A lone histidine stands among acidic and hydrophobic residues on one helix of the target, an acylphosphatase from Saccharospirillaceae. That helix and the strands beside it form the site considered here, and the binder is a 63-residue miniprotein.

Target sequence: MLCMKAWVYGKVQGVGYRMYCRKRARELGVAGYAQNLPDGRVEVLMYGEEDALSAMIDSLHEGPRFSQVLGVDVERVSTGETPPQGFMTG

Starting binder: QFFSYADQLKWMSIRILKKTLKNIEGMLKENEGNPEARAKLIAEYYAVLAEYKRRKAEEAAAQ

All structures and binding outcomes here come from computed models of the complex, not from measurement. Each candidate is made from the best design so far, the incumbent, and compared with it. The first incumbent is the starting binder, which cannot be placed on the target with confidence.

Problem. What is your verdict on p.Ser13Glu: a help, a hindrance, or neither for binding the target?

Solution. A predicted hindrance. This binder loop position trades a small hydroxyl for a longer, negatively charged side chain. Repulsion from the acidic site is plausible, but neither design docks reliably enough to show it.

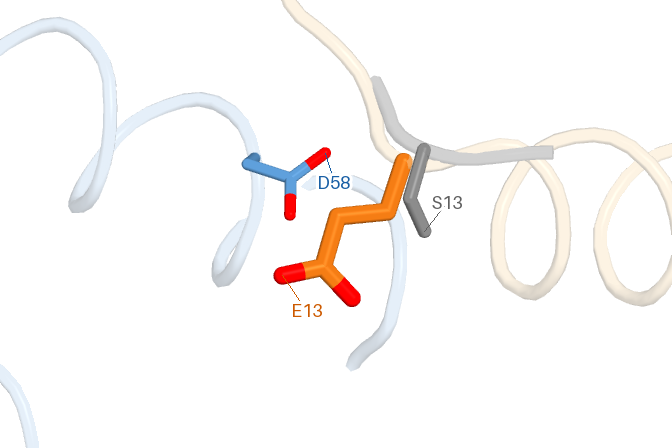
Close-up of p.Ser13Glu near target Asp58, with the old binder laid onto the new pose, the old side chain gray, the new one orange and the target blue. Dashes in these pictures mark polar contacts in a single prediction; the text counts only contacts that most of the models share.

Problem. In which direction does p.Ser13Ala/p.Lys19Arg shift affinity for the target?

Solution. Downward; predicted affinity drops. Alanine removes the loop's hydroxyl, while arginine keeps the positive charge on the binder's second helix in a bulkier form. There are no trustworthy contacts to show which change is responsible.

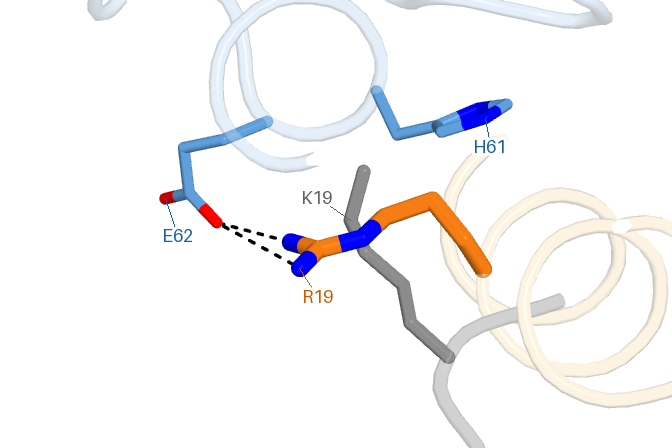
The p.Lys19Arg substitution beside target His61 and Glu62.

Problem. Would you expect p.Ile16Arg to destabilise the binder–target complex?

Solution. Yes, the complex is predicted to be less stable. A branched hydrophobic residue on the binder's second helix becomes long and positively charged. Added positive charge is apparently not enough to suit this acidic site, though the poses are too uncertain to explain the loss.

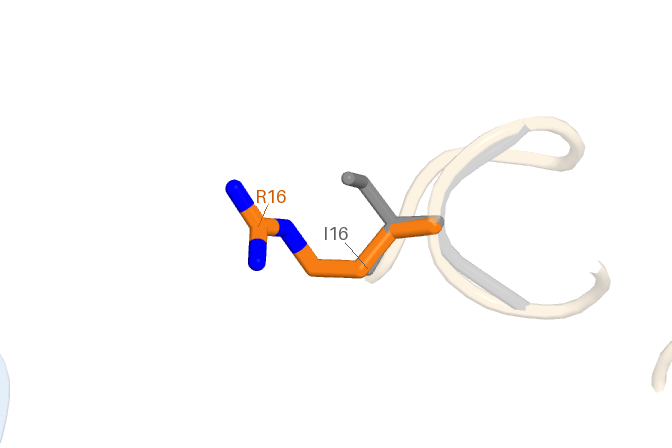
The p.Ile16Arg substitution, with the old binder laid onto the new pose and no target residue close enough to draw.

Problem. Would p.Phe2Trp disrupt binding to the target?

Solution. No, modelled binding looks about the same. Tryptophan, in the binder's N-terminal loop, rests against target Glu75 on a strand, whereas phenylalanine has no dependable placement. The larger ring finds a contact without a clear benefit, so the starting binder stays.

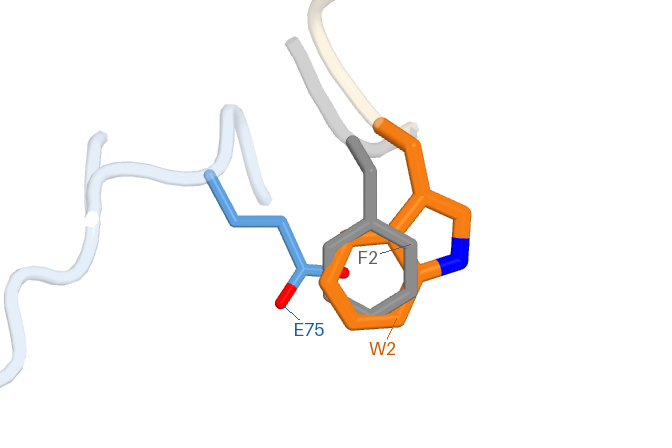
The p.Phe2Trp substitution next to target Glu75.

Problem. Does p.Gln1Asn/p.Arg15His strengthen the binder's hold on the target?

Solution. No, predicted binding stays roughly where it was. The binder's first residue becomes a shorter amide, and its second helix exchanges a positive charge for a mostly neutral ring. Placement remains uncertain, leaving no contacts to interpret, and neither substitution is kept.

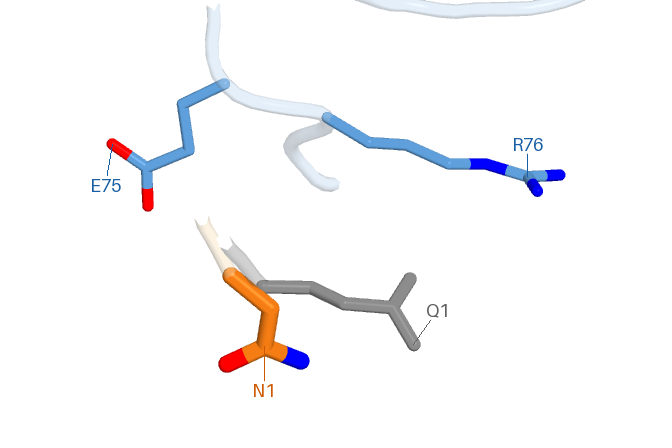
The p.Gln1Asn substitution with target Glu75 and Arg76.

Problem. Is p.Phe2His a help, a hindrance, or neither for binding?

Solution. A help, according to the prediction. The previously uncertain binder now has a defined pose, with its His2 hydrogen-bonded to target Glu75. Phenylalanine's ring cannot donate such a bond, and tryptophan only leans on that glutamate, so a well-placed donor probably matters more than ring size. This candidate becomes the incumbent.

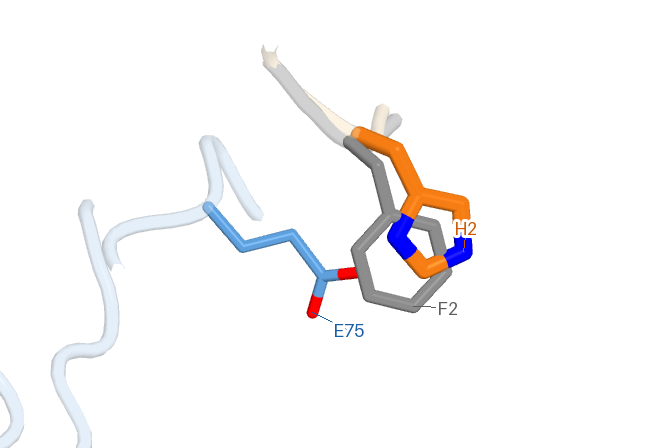
The p.Phe2His substitution next to target Glu75.

Problem. Which way does p.His2Phe/p.Trp11Tyr move affinity?

Solution. Sharply downward in the model, and the pose becomes unreliable. Reverting binder position 2 removes the hydrogen bond to target Glu75. In the incumbent, Trp11 on the binder's first helix lies against target Leu2, Met4, Glu50, Leu53, Ser54 and Ile57, with a backbone hydrogen bond to Ser54. Tyrosine may fill this largely hydrophobic patch less well, but the drop cannot be assigned to it alone.

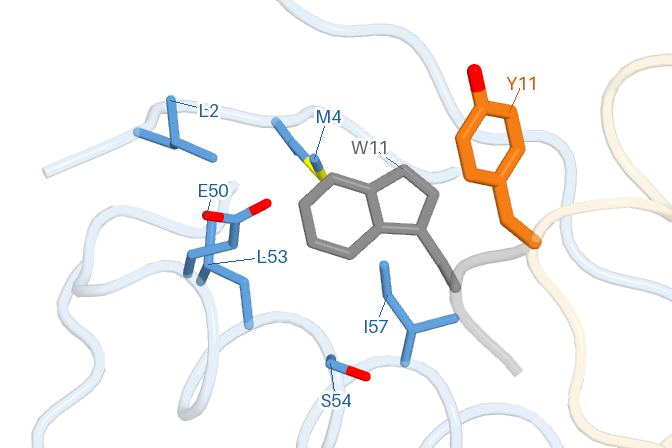
The p.Trp11Tyr substitution among target Leu2, Met4, Glu50, Leu53, Ser54 and Ile57.

Problem. Would you expect p.Met27Ile to make the complex less stable?

Solution. Yes, destabilisation is predicted. Met27, on the binder's second helix, only grazes target Leu70, yet with isoleucine the binder no longer docks convincingly. A shorter, β-branched side chain might suit the helix less well or fail to reach, but so light a contact does not fully explain the result.

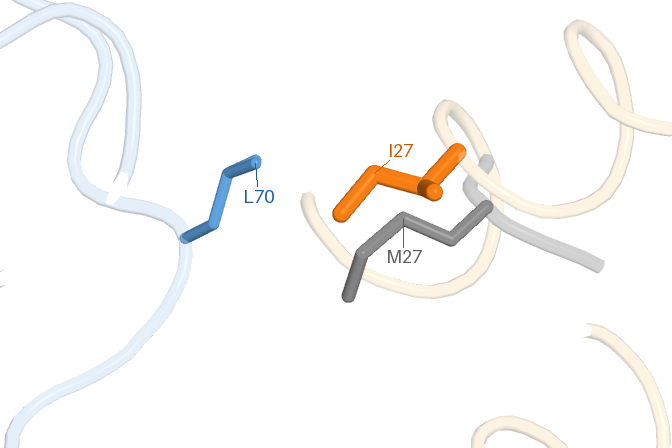
The p.Met27Ile substitution near target Leu70.

Problem. Would p.Trp11Thr/p.Met12Gln disrupt binding?

Solution. Yes, computed binding suffers, and no dependable pose remains. Threonine is much too small to cover the patch that binder Trp11 occupies between the target's helix and strands. In the adjoining binder loop, polar glutamine replaces the methionine lying against target His61. Lost hydrophobic contact is a reasonable inference, although the two effects cannot be separated.

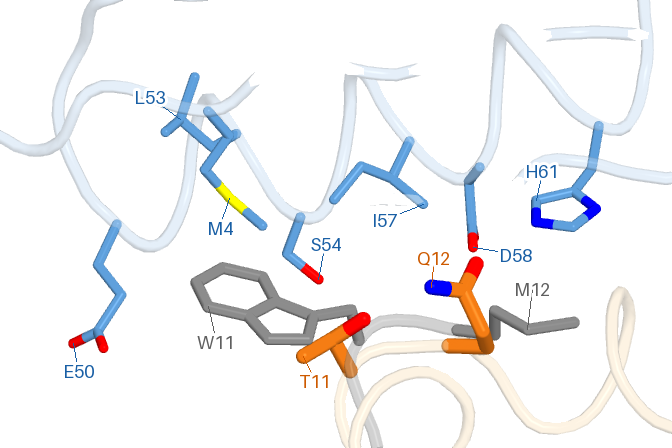
The p.Trp11Thr/p.Met12Gln candidate laid onto the earlier design's pose, with target Met4, Glu50, Leu53, Ser54, Ile57, Asp58 and His61.

Problem. Does p.Met12Phe tighten the binder's grip?

Solution. No, the predicted grip hardly changes. Phenylalanine keeps the contact with target His61 and also reaches Ile57, while binder Asn23 gains a hydrogen bond to the backbone of target Val69. However, binder His2 loses its bond to target Glu75, and binder Trp11 its backbone bond to target Ser54. Gains and losses may cancel, and the incumbent keeps methionine.

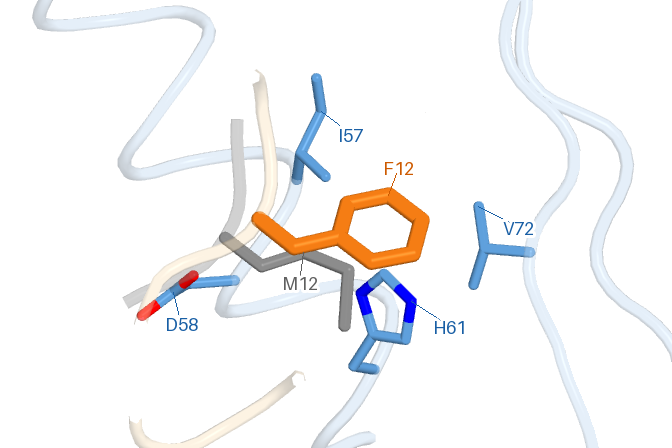
The p.Met12Phe substitution with target Ile57, Asp58, His61 and Val72.

Problem. How would you judge p.Phe3Met: a help, a hindrance, or neither?

Solution. A large predicted help. In the binder's N-terminal loop, Phe3 contacts target Met4, Val74, Glu75 and Arg76, and methionine retains all but Arg76. No new partner accounts for the gain. Perhaps a flexible hydrophobic chain fits these strands more closely than a rigid ring can. Met3 joins His2 in the new incumbent.

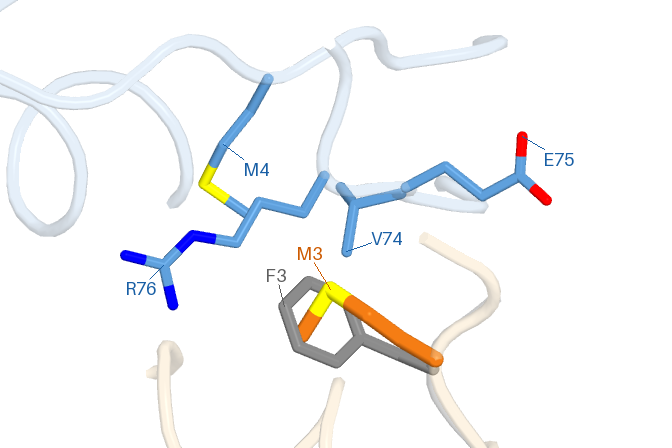
The p.Phe3Met substitution against target Met4, Val74, Glu75 and Arg76.

Problem. Can you predict the direction in which p.Met3Lys/p.Met12His shifts affinity?

Solution. Downward; affinity is expected to fall steeply. Binder Lys3 finds no lasting partner, giving up methionine's contacts with target Met4, Val74 and Glu75. Binder His12 still meets target His61, now with a hydrogen bond, and adds Ile57 and Val72. Elsewhere, binder Gln8 gains a hydrogen bond to target Asp73, while binder Trp11 picks up target Val74 but loses Leu53 and Ser54, including the backbone bond. A charge in a hydrophobic spot and a shifted tryptophan may outweigh the new bonds, though neither substitution is tested alone.

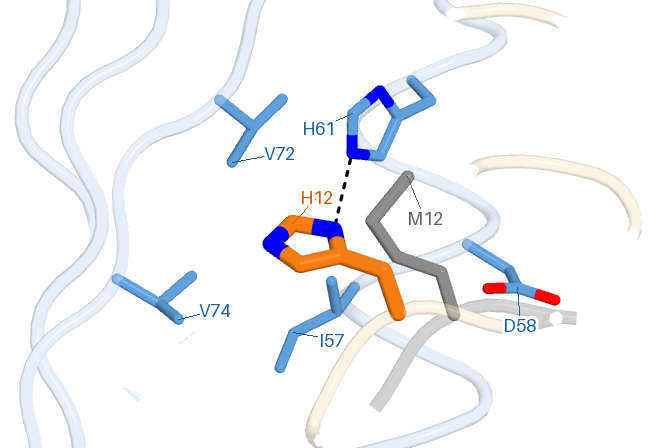
The p.Met12His substitution with target Ile57, Asp58, His61, Val72 and Val74.

Problem. Should p.Gln8His destabilise the complex?

Solution. Yes, the modelled complex is greatly destabilised. Gln8, on the binder's first helix, touches target Val74 and hydrogen-bonds to its backbone; with histidine, the binder cannot be placed reliably. The ring probably cannot reproduce the reach and angle with which the flexible amide meets the strand.

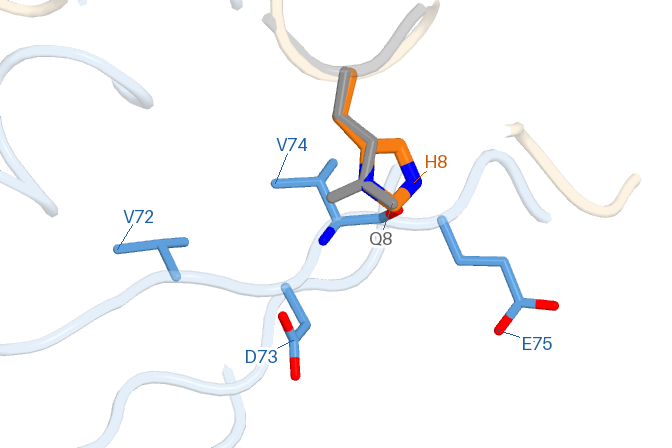
The p.Gln8His substitution beside target Val72, Asp73, Val74 and Glu75.

Problem. Would p.Ile16Thr interfere with binding?

Solution. No, binding looks undisturbed in the prediction. Binder Ile16 sits against target Asp58 and His61. Threonine keeps the His61 contact and hydrogen-bonds to Asp58. Unlike the arginine tried earlier, it preserves a compact, branched shape, which may be why it is tolerated. With no clear gain, isoleucine stays.

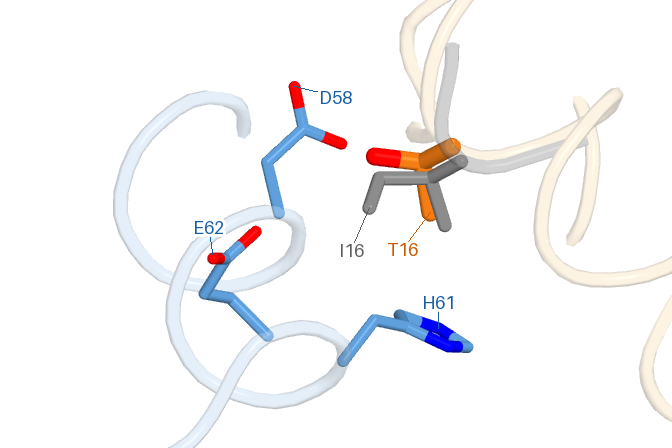
The p.Ile16Thr substitution with target Asp58, His61 and Glu62.

Problem. Does p.Lys19Val strengthen the hold on the target?

Solution. No, predicted binding gets weaker. Lys19, on the binder's second helix, just brushes target His61 and Glu62, while valine makes no consistent contact. The cost could reflect lost attraction to Glu62 or valine's poorer fit in helices; these faint contacts cannot settle it.

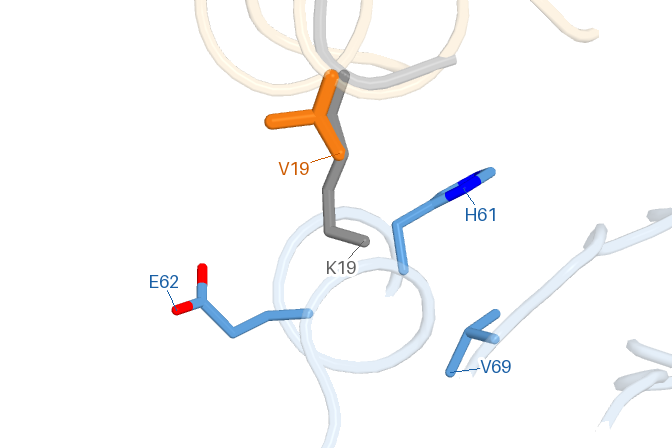
The p.Lys19Val substitution near target His61, Glu62 and Val69.

Problem. What is your verdict on p.Met12Leu/p.Asn23Thr: a help, a hindrance, or neither?

Solution. A help, as modelled. Binder Leu12 lies against target His61, as methionine does. On the binder's second helix, Thr23 gives up asparagine's hydrogen bond to the backbone of target Val69 and instead meets Leu70. Threonine's methyl group may suit that hydrophobic neighbour, and leucine has less flexibility to lose than methionine, but the credit belongs to the pair. Both are carried forward.

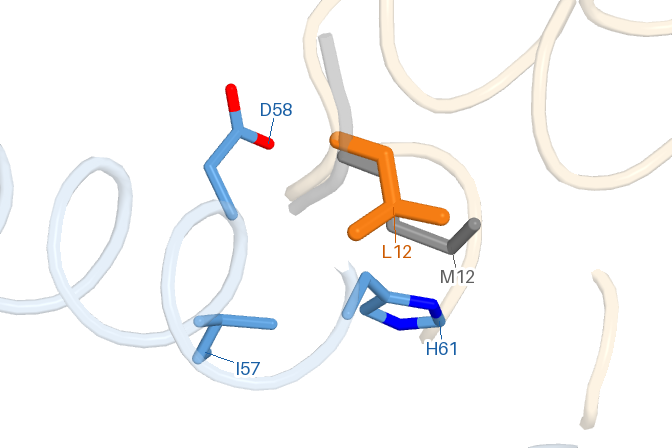
The p.Met12Leu substitution with target Ile57, Asp58 and His61.

Problem. In which direction does p.Arg54Lys move affinity?

Solution. Neither direction; computed affinity is essentially unchanged. This position on the binder's third helix has no persistent contact with the target in either form, and the positive charge is conserved. The incumbent stands.

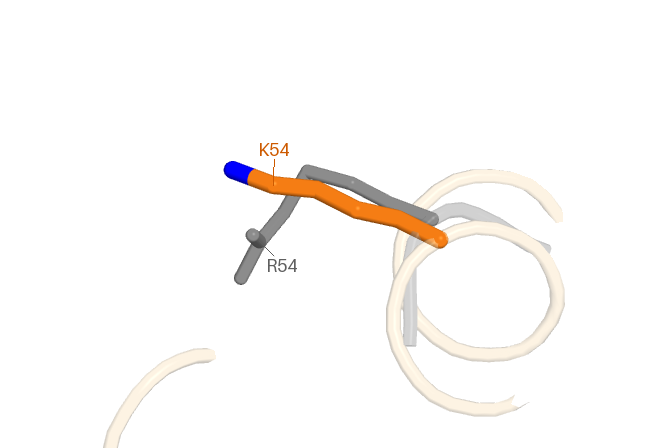
The p.Arg54Lys substitution, with no target residue near enough to draw.

The best design overall carries p.Phe2His/p.Phe3Met/p.Met12Leu/p.Asn23Thr. It is predicted to bind far better than the starting binder, and its interface is modelled with confidence.

Final binder: QHMSYADQLKWLSIRILKKTLKTIEGMLKENEGNPEARAKLIAEYYAVLAEYKRRKAEEAAAQ

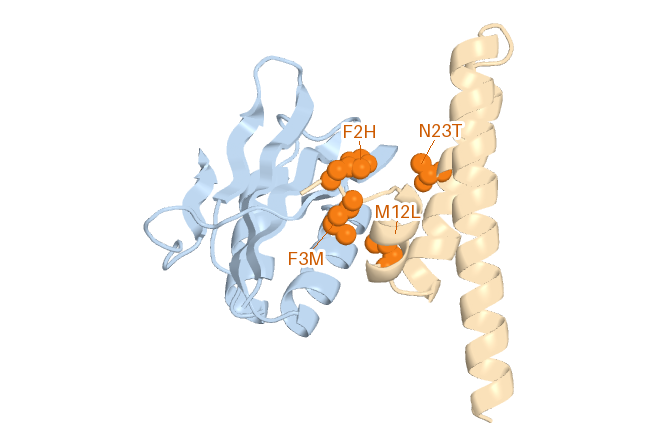
The whole final complex, with the target pale blue, the binder pale orange and the side chains that differ from the start as orange spheres.

Along the target's strands, the predictions favor a compact hydrogen-bond donor at binder position 2, histidine, for target Glu75, and a flexible hydrophobic residue at position 3, methionine, over target Met4 and Val74 to Arg76. They also favor glutamine at binder position 8 for the backbone of target Val74. Between the strands and the helix, binder Trp11 covers a broad patch and appears worth keeping, although it is only ever replaced alongside another residue.

On the target's helix, the favored design sets Leu12 and Ile16 against target His61, with threonine tolerated at position 16. Binder Ser13 hydrogen-bonds to target Asp58, and binder Arg15 forms a salt bridge with target Glu62. Further along, binder Thr23 and Met27 offer nonpolar surface to target Leu70.

The predictions disfavor histidine at binder position 8, glutamate at 13, arginine at 16, valine at 19 and isoleucine at 27. Paired substitutions also caution against a positive charge at 3 or a smaller residue at 11. Above all, the models favor side chains that fit while preserving the existing interface, since added contacts bring no predicted gain in the candidates that lose established ones at binder positions 2, 3 or 11.